# Side-chain swaps in a minibinder against an excisionase-like protein

An arginine on one of the target's helices stood out at this site, where it met acidic, basic and neutral polar side chains of the binder. The target was an excisionase-like protein from Oceanospirillaceae, possibly a single domain of it, and the binder was a helical protein of 82 residues. All structures and effects on binding were computed rather than measured.

Target sequence: MPIEQLMPLHEWRTQRFTTPPSRSTVKRWCVNGHIPAKLIGGKWFVRVEEERRSTGDPLVDQVLADNGSTQTK

Starting binder: SPAARVLRAKRIFLETVARELSGEKRWRFLRSLALVFKEMRGRPAEEIVPDLEVAAEQEGDPEVMRAFEKAARLYLRALRAQ

This is the structural model for those sequences.
């Protein structure tokens, strides 16, 4: 599936943040639907392309779009 | 209305961050801020500032902390404006 990439939750956690939040915090985000994730075989996986594309907060997404923040510095 | 004031304050915060940062620093921090705003939904708008600060600290970059500090000042000022 070249469109959907899945990353184990704790791998995503450590590459996404310089000082990662706790393991329980990121699990809570998955359970509460705050990050796009799937539960497979009792383990959480982040849908990394979806997470990069949209935050799920309309105002944050609007600010990102308005400022051309999709990639370059 | 009170709800409109909170939304405007949130916009001011986010736009300040977007103005003060660029590139990947901006993109990463704005995405982290979305998580804080979602998790703190229902809390009084003034009370989430410490959680926004934690998100800035977790980026591990003094430039992000300076952007946060400016944004937080403008955010609180906007919440107090009638």
């Amino acid at each position: 599936m070249p469109i959907e990439q899945l990353m184990p939750l704790h791998e995503w956690r450590t590459q996404r943040f310089t000082t990662p939040p706790s393991r329980s915090t990121v699990k809570r985000w998955c359970v509460n639907g705050h990050i796009p994730a799937k539960l497979i075989g009792g383990k959480w996986f982040v849908r990394v392309e979806e997470e990069r594309r949209s935050t799920g907060d309309p105002l944050v997404d609007q600010v990102l779009a308005d400022n051309g923040s999709t990639q370059t510095k | 209305s009170p709800a409109a004031r909170v939304l405007r304050a949130k916009r001011i915060f986010l736009e300040t961050v977007a103005r003060e940062l660029s590139g990947e620093k901006r993109w990463r921090f704005l995405r982290s801020l979305a998580l804080v705003f979602k998790e703190m939904r229902g809390r009084p708008a003034e009370e989430i500032v410490p959680d926004l600060e934690v998100a800035a600290e977790q980026e591990g970059d003094p430039e992000v902390m300076r952007a946060f500090e400016k944004a937080a000042r403008l955010y609180l000022r906007a919440l107090r404006a009638q």

That arginine was target Arg16. The binder's second helix ran past it and also reached target Trp29 and His34, while the first helix lay against target Leu59, Val60 and Val63. Each variant was made from the running best and compared with it, and all swaps were in the binder.

## p.Arg28Asp

Binder Arg28, in the second helix, hydrogen-bonded with target Arg16 but brought two positive charges close together. With aspartate there, predicted affinity increased, and this variant became the running best. Asp28 kept the hydrogen bond from its backbone and packed against Arg16, probably replacing repulsion with attraction.

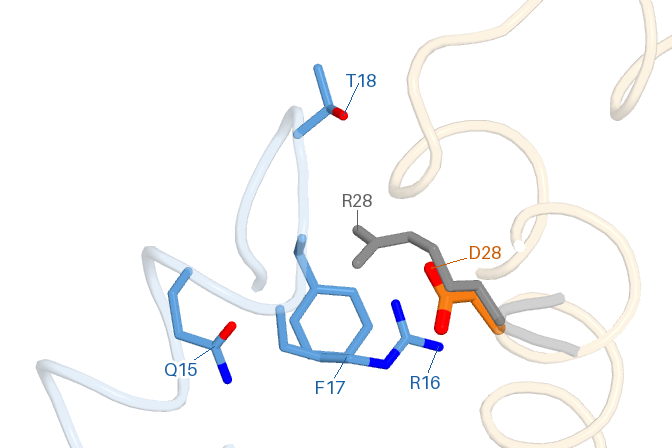
The p.Arg28Asp swap near target Arg16, with the old side chain in gray, the new one in orange and target residues in blue. Each close-up shows one of several predicted models, with close polar atoms joined by dashes; the text goes by what most predictions agree on, which may be fewer bonds.

## p.Arg31Glu and p.Ser32Asp

Further along that helix, binder Arg31 formed a salt bridge with target Glu51, close to Arg16 and Arg52, and binder Ser32 hydrogen-bonded to Arg16. Predicted binding was greatly reduced, and no reliable complex emerged. Glu31 may have repelled Glu51, or Asp32 may have fitted poorly; the effects could not be separated.

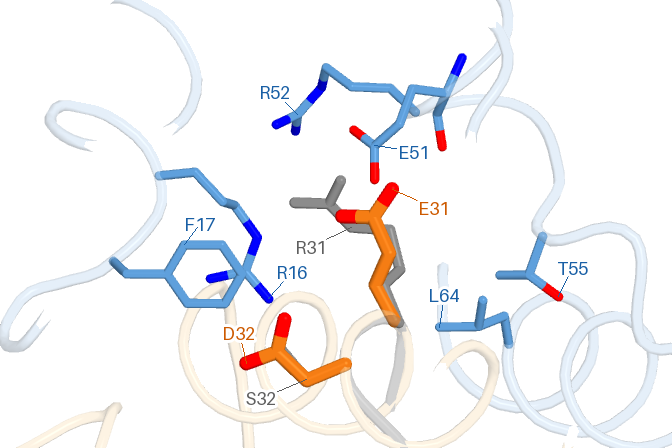
The p.Arg31Glu and p.Ser32Asp variant laid onto the earlier pose, near target Arg16, Glu51 and Arg52.

## p.Ala34Asn

Binder Ala34, in the second helix, rested against target Thr55 and Val60. Predicted affinity fell sharply. Asparagine touched the same residues, so the contacts offered little explanation, though a larger, polar group may have suited this partly nonpolar spot badly.

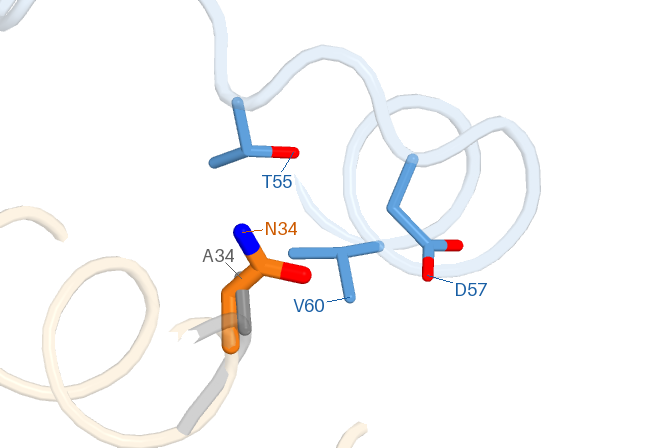
The p.Ala34Asn swap near target Thr55 and Val60.

## p.Leu35Ala

Next door, binder Leu35 packed against target Trp29, His34 and Ile35. The swap brought a large decrease in predicted affinity and left the binding mode uncertain. A methyl group was presumably too small to cover this largely hydrophobic patch.

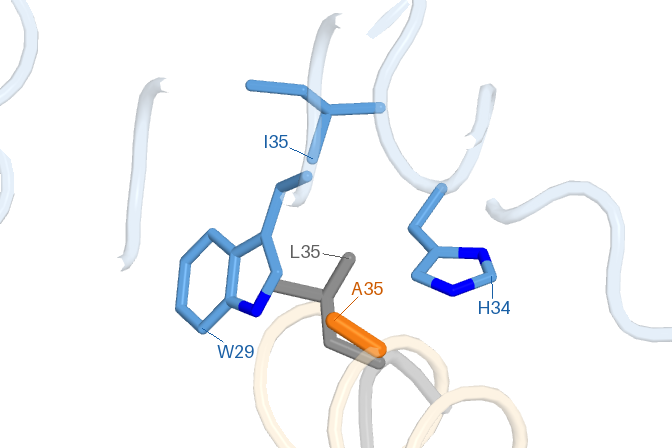
The p.Leu35Ala swap near target Trp29, His34 and Ile35.

## p.Trp27Arg

Early in the second helix, binder Trp27 lay against target Leu64 and Gly68. Predicted binding improved, and the swap joined Asp28 in the running best. Arg27 still touched Leu64 and added a hydrogen bond to the backbone of target Arg52. Its long stem and polar tip probably served both contacts.

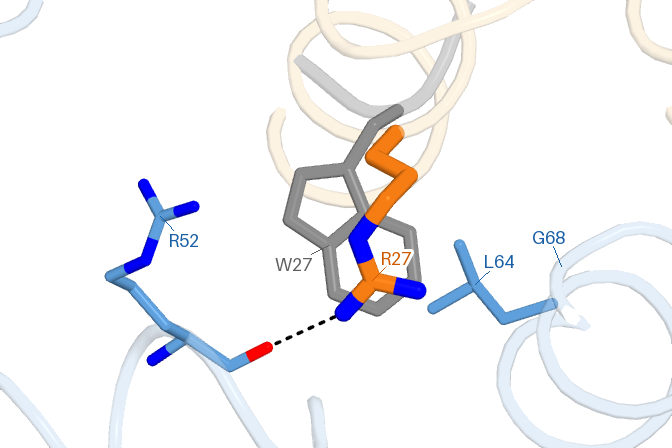
The p.Trp27Arg swap near target Arg52, Leu64 and Gly68.

## p.Lys10Trp

In the first helix, binder Lys10 made a salt bridge with target Asp57 and leaned on Leu59. Tryptophan greatly reduced predicted binding. It hardly reached either residue, so the ring apparently gave up the charge pair without supplying useful packing.

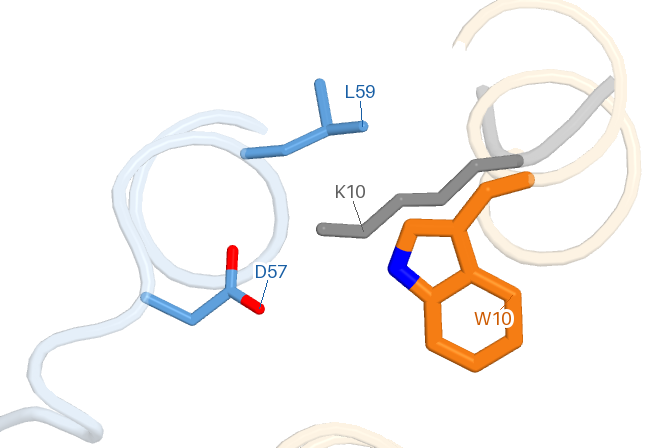
The p.Lys10Trp swap near target Asp57 and Leu59.

## p.Glu59Leu

Binder Glu59, in the third helix, paired its charge with target Arg16 and hydrogen-bonded through its backbone to Thr18. Predicted binding was essentially unchanged, and the swap was not kept. Leucine retained the backbone bond. The salt bridge seemed dispensable, perhaps because binder Asp28 also offered Arg16 a negative charge.

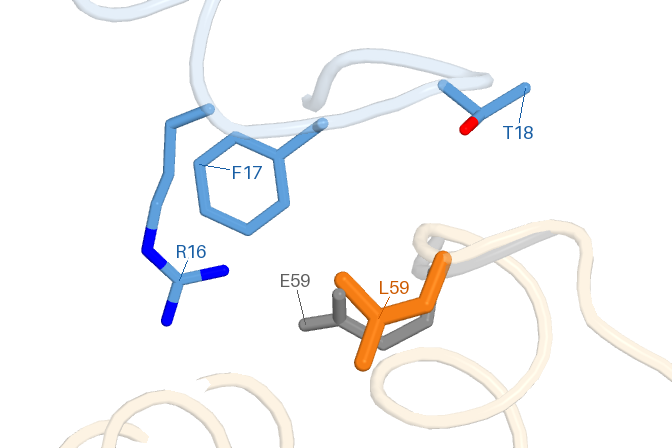
The p.Glu59Leu swap near target Arg16 and Thr18.

## p.Lys38Arg

From the second helix, binder Lys38 hydrogen-bonded to the backbones of target His34 and Thr55. Predicted affinity decreased. Arginine bonded to target Gly33 and Thr55 instead, suggesting that lysine's compact tip fitted these loops better.

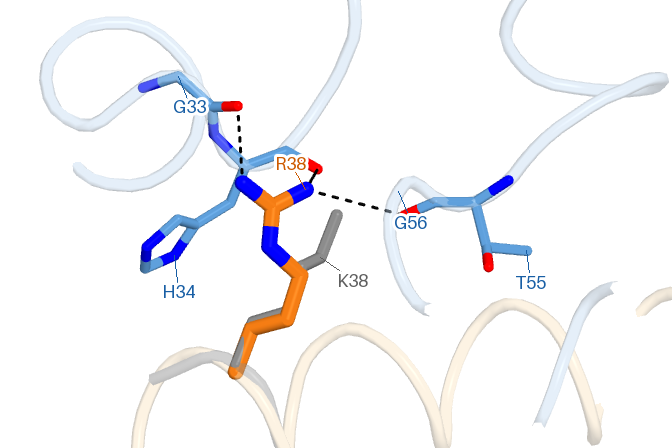
The p.Lys38Arg swap near target Gly33, His34 and Thr55.

## p.Gly23Tyr and p.Leu30Ile

Binder Gly23 sat in a loop without a lasting target contact, while binder Leu30, in the second helix, touched target Val63 and Leu64. Together the swaps greatly reduced predicted binding. Tyr23 reached target Gly68, Ile30 lost Val63, and binder Glu24 lost a salt bridge with target Arg52. Replacing the flexible glycine may have strained the loop, but this variant alone could not show that.

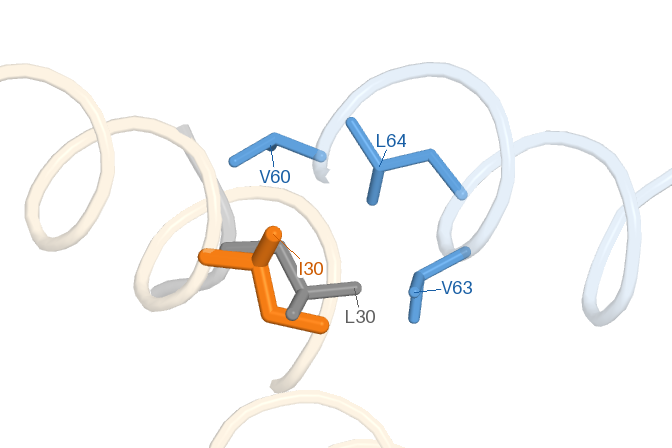
The p.Leu30Ile swap near target Val60, Val63 and Leu64.

## p.Arg11Ile and p.Glu39Ile

Binder Arg11, in the first helix, packed on target Leu59. Binder Glu39, in the second, formed a salt bridge with target Arg28 and a hydrogen bond with Trp29. A steep drop in predicted affinity followed. Both isoleucines still packed against the target, but Glu39's polar bonds were gone, a plausible cause that was not isolated.

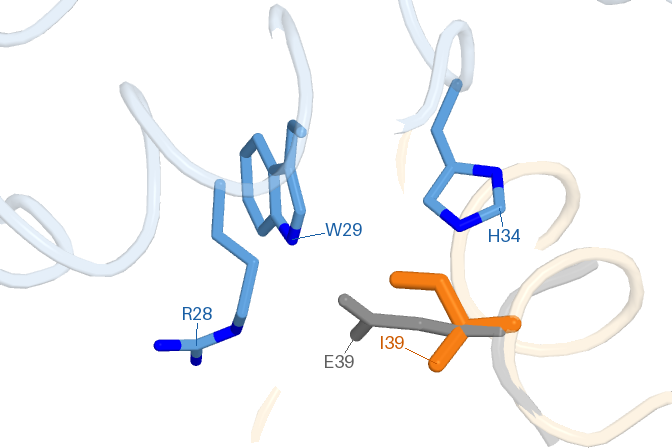
The p.Glu39Ile swap near target Arg28, Trp29 and His34.

## p.Arg41His

Binder Arg41, in a loop, only grazed target His34. Predicted binding stayed about the same, and the running best stood. Histidine made no persistent contact, as might be expected at the rim of the site.

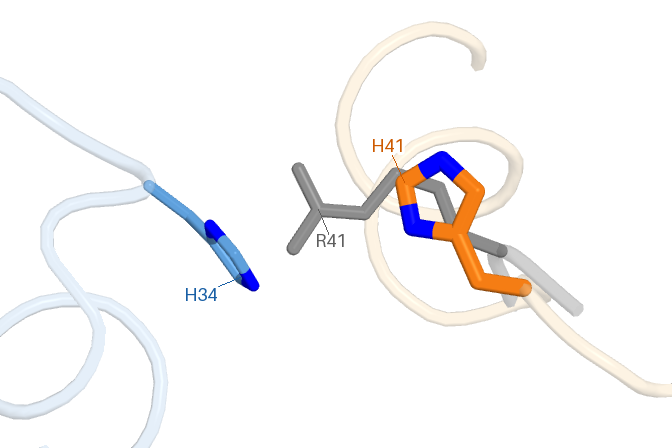
The p.Arg41His swap near target His34.

## p.Ala34His and p.Glu59Gln

Binder Ala34 touched target Thr55 and Val60, and binder Glu59 bridged to target Arg16. Predicted affinity decreased greatly. The new histidine bonded to the Thr55 backbone, but binder Lys38 lost its backbone partners, and Gln59 lacked the salt bridge. Since leucine had been tolerated at 59, crowding at 34 was the likelier cause.

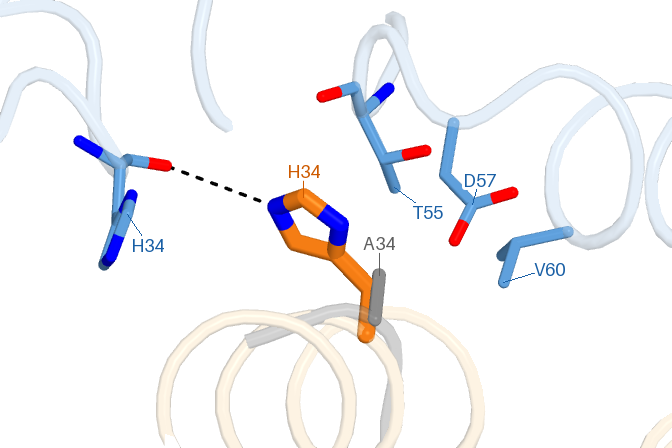
The p.Ala34His swap near target His34, Thr55 and Val60.

## p.Arg31Lys and p.Ser32Pro

Binder Arg31 paired with target Glu51, and binder Ser32 bonded to target Arg16. Predicted binding was much reduced, with no dependable placement of the binder. Lysine preserved the charge, whereas proline removed a hydroxyl and tends to break helices. That made proline the stronger suspect, although neither swap was tested alone.

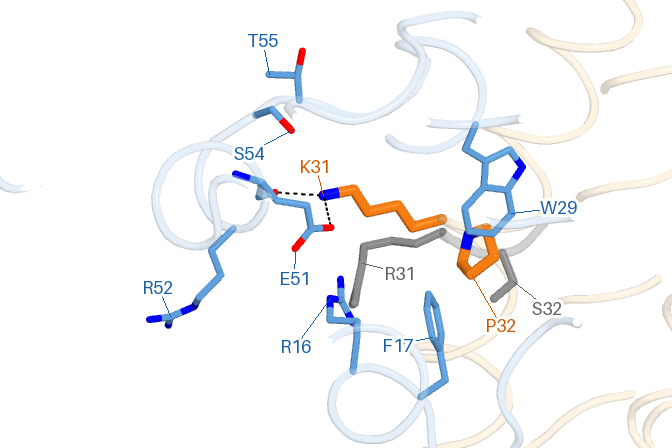
The p.Arg31Lys and p.Ser32Pro swaps near target Arg16, Glu51 and Arg52.

## p.Arg31Ala and p.Glu39Arg

Binder Arg31 lay against target Glu51, Arg52 and Thr55, while binder Glu39 engaged target Arg28 and Trp29. The pair lowered predicted affinity. Both new side chains made only marginal contact, although binder Asp28 gained a salt bridge with target Arg52. Placing a positive charge near target Arg28 may have been costly, but either swap could have contributed.

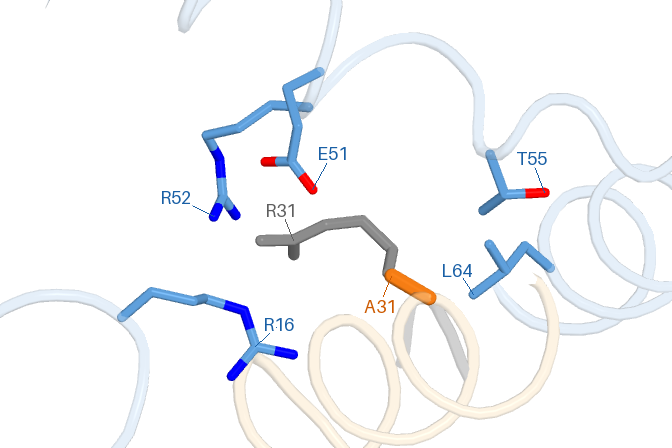
The p.Arg31Ala swap near target Arg16, Glu51 and Arg52.

## p.Arg26Thr and p.Leu35Ala

In the second helix, binder Arg26 hydrogen-bonded to the backbone of target Asn67, and binder Leu35 covered the patch around target Trp29. Predicted binding was severely reduced, and the complex could not be modelled with confidence. Ala35 had done the same alone, so the threonine's effect remained unknown.

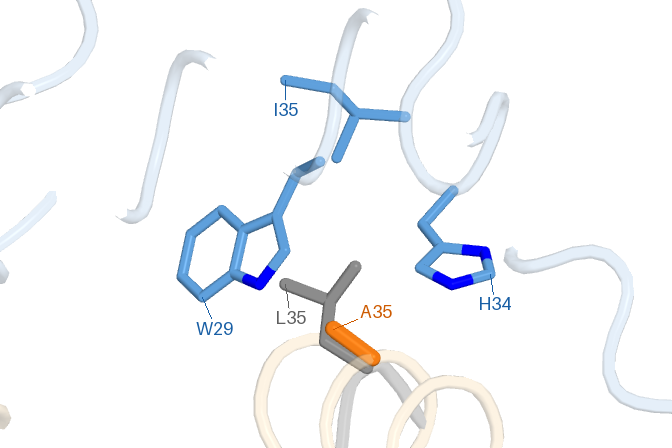
The p.Leu35Ala swap near target Trp29, His34 and Ile35, with the variant laid onto the earlier pose.

## p.Arg41Tyr

The loop residue Arg41 of the binder brushed target His34. Tyrosine left predicted affinity practically unchanged and was not carried forward. Like histidine, it found no stable partner, suggesting that this position contributed little.

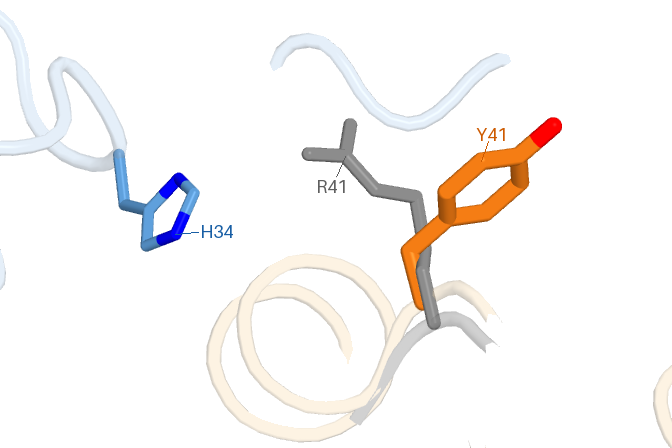
The p.Arg41Tyr swap near target His34.

## p.Leu30Ile

Binder Leu30 packed against target Val63 and Leu64. Predicted binding held roughly level, and leucine was retained. Isoleucine touched only Leu64, which appeared sufficient. The earlier double variant's loss therefore pointed to Tyr23, alone or in combination.

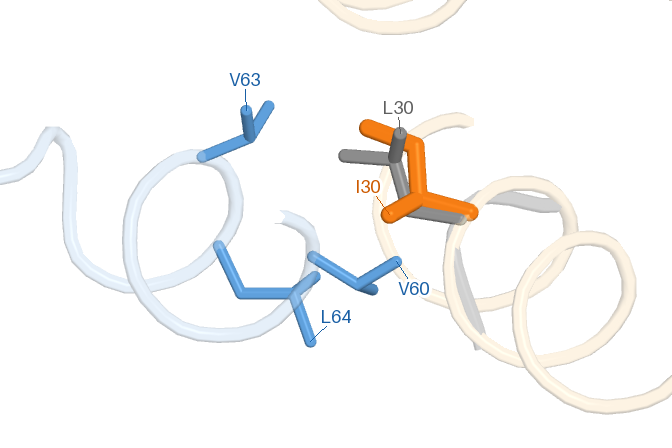
The p.Leu30Ile swap near target Val63 and Leu64.

## p.Asp28Arg and p.Lys38Arg

Binder Asp28 formed a salt bridge with target Arg16, and binder Lys38 held the backbones of target His34 and Thr55. Predicted affinity dropped steeply. Like charges again met at Arg16, and Arg38 bonded to target Gly33 in place of the lysine's partners. Each arginine had been disfavored separately, so their costs probably added up.

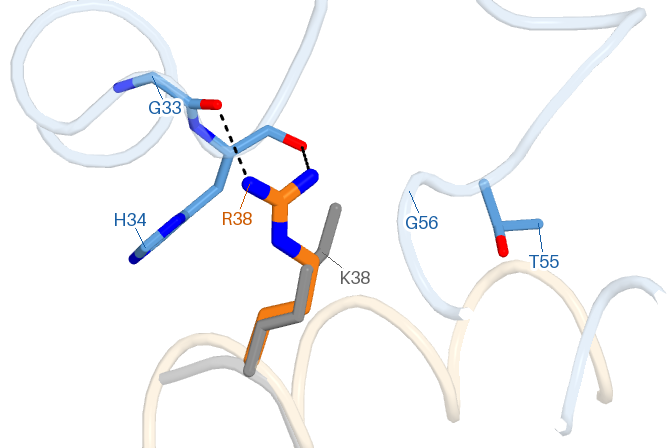
The p.Lys38Arg swap near target Gly33, His34, Thr55 and Gly56.

## p.Arg31Ala and p.Glu59Leu

Binder Arg31 bridged to target Glu51 while lying close to Arg16 and Arg52, and binder Glu59 bridged to Arg16. Predicted affinity increased, and both swaps entered the running best. Ala31 scarcely touched the target, Leu59 kept its backbone bond to target Thr18, and binder Arg27 gained a hydrogen bond to the Glu51 backbone and packing against Arg52.

Leucine alone had been neutral, so removing Arg31 probably relieved repulsion and made room for Arg27, though the gain may have needed both swaps. This also cast suspicion on Arg39 in the earlier Ala31 variant.

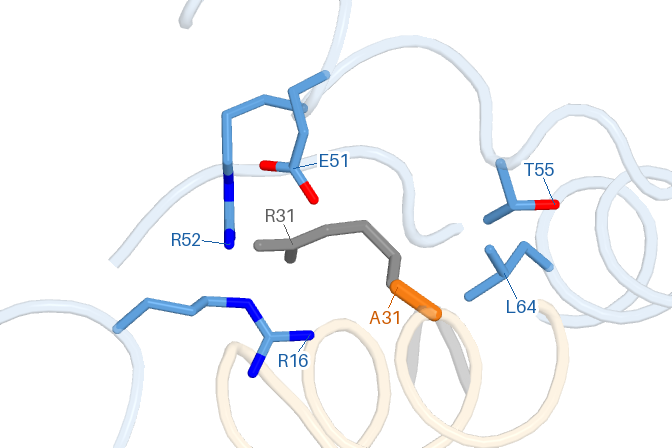
The p.Arg31Ala swap near target Arg16, Glu51 and Arg52.

## The resulting design

The best design overall carried p.Trp27Arg, p.Arg28Asp, p.Arg31Ala and p.Glu59Leu. Its predicted binding was greatly improved over the start, and its interface was modelled with confidence. Binder Arg27 now made the salt bridge with target Glu51.

Final binder: SPAARVLRAKRIFLETVARELSGEKRRDFLASLALVFKEMRGRPAEEIVPDLEVAAEQLGDPEVMRAFEKAARLYLRALRAQ

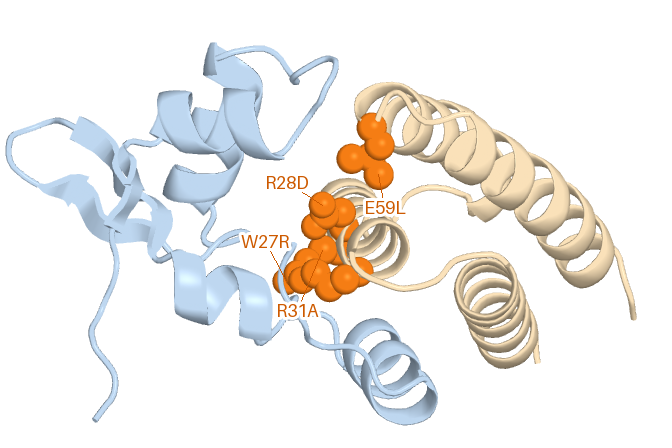
The final complex, with the target in pale blue, the binder in pale orange and side chains that differ from the start as orange spheres.

## What the target wanted from a binder

The predictions favored an interface carried mainly by the binder's second helix. Near target Arg16 and Arg52, they preferred aspartate at binder position 28, arginine at 27 and, alongside Leu59, alanine at 31. Ser32 was best left alone, although it was only ever changed together with position 31.

They also favored a bulky hydrophobic residue at binder position 35 against target Trp29, a small one at 34 against Val60, lysine at 38 for the target's loop backbones, and lysine at 10 opposite Asp57. With less certainty, they supported keeping Glu39 opposite target Arg28 and Gly23 in the loop. Binder position 41 tolerated both replacements, 30 accepted isoleucine, and 59 needed no charge.

The changes to avoid, by these predictions, were a positive charge at binder position 28, extra bulk at 34, a smaller side chain at 35, replacement of either lysine, and probably proline within the second helix.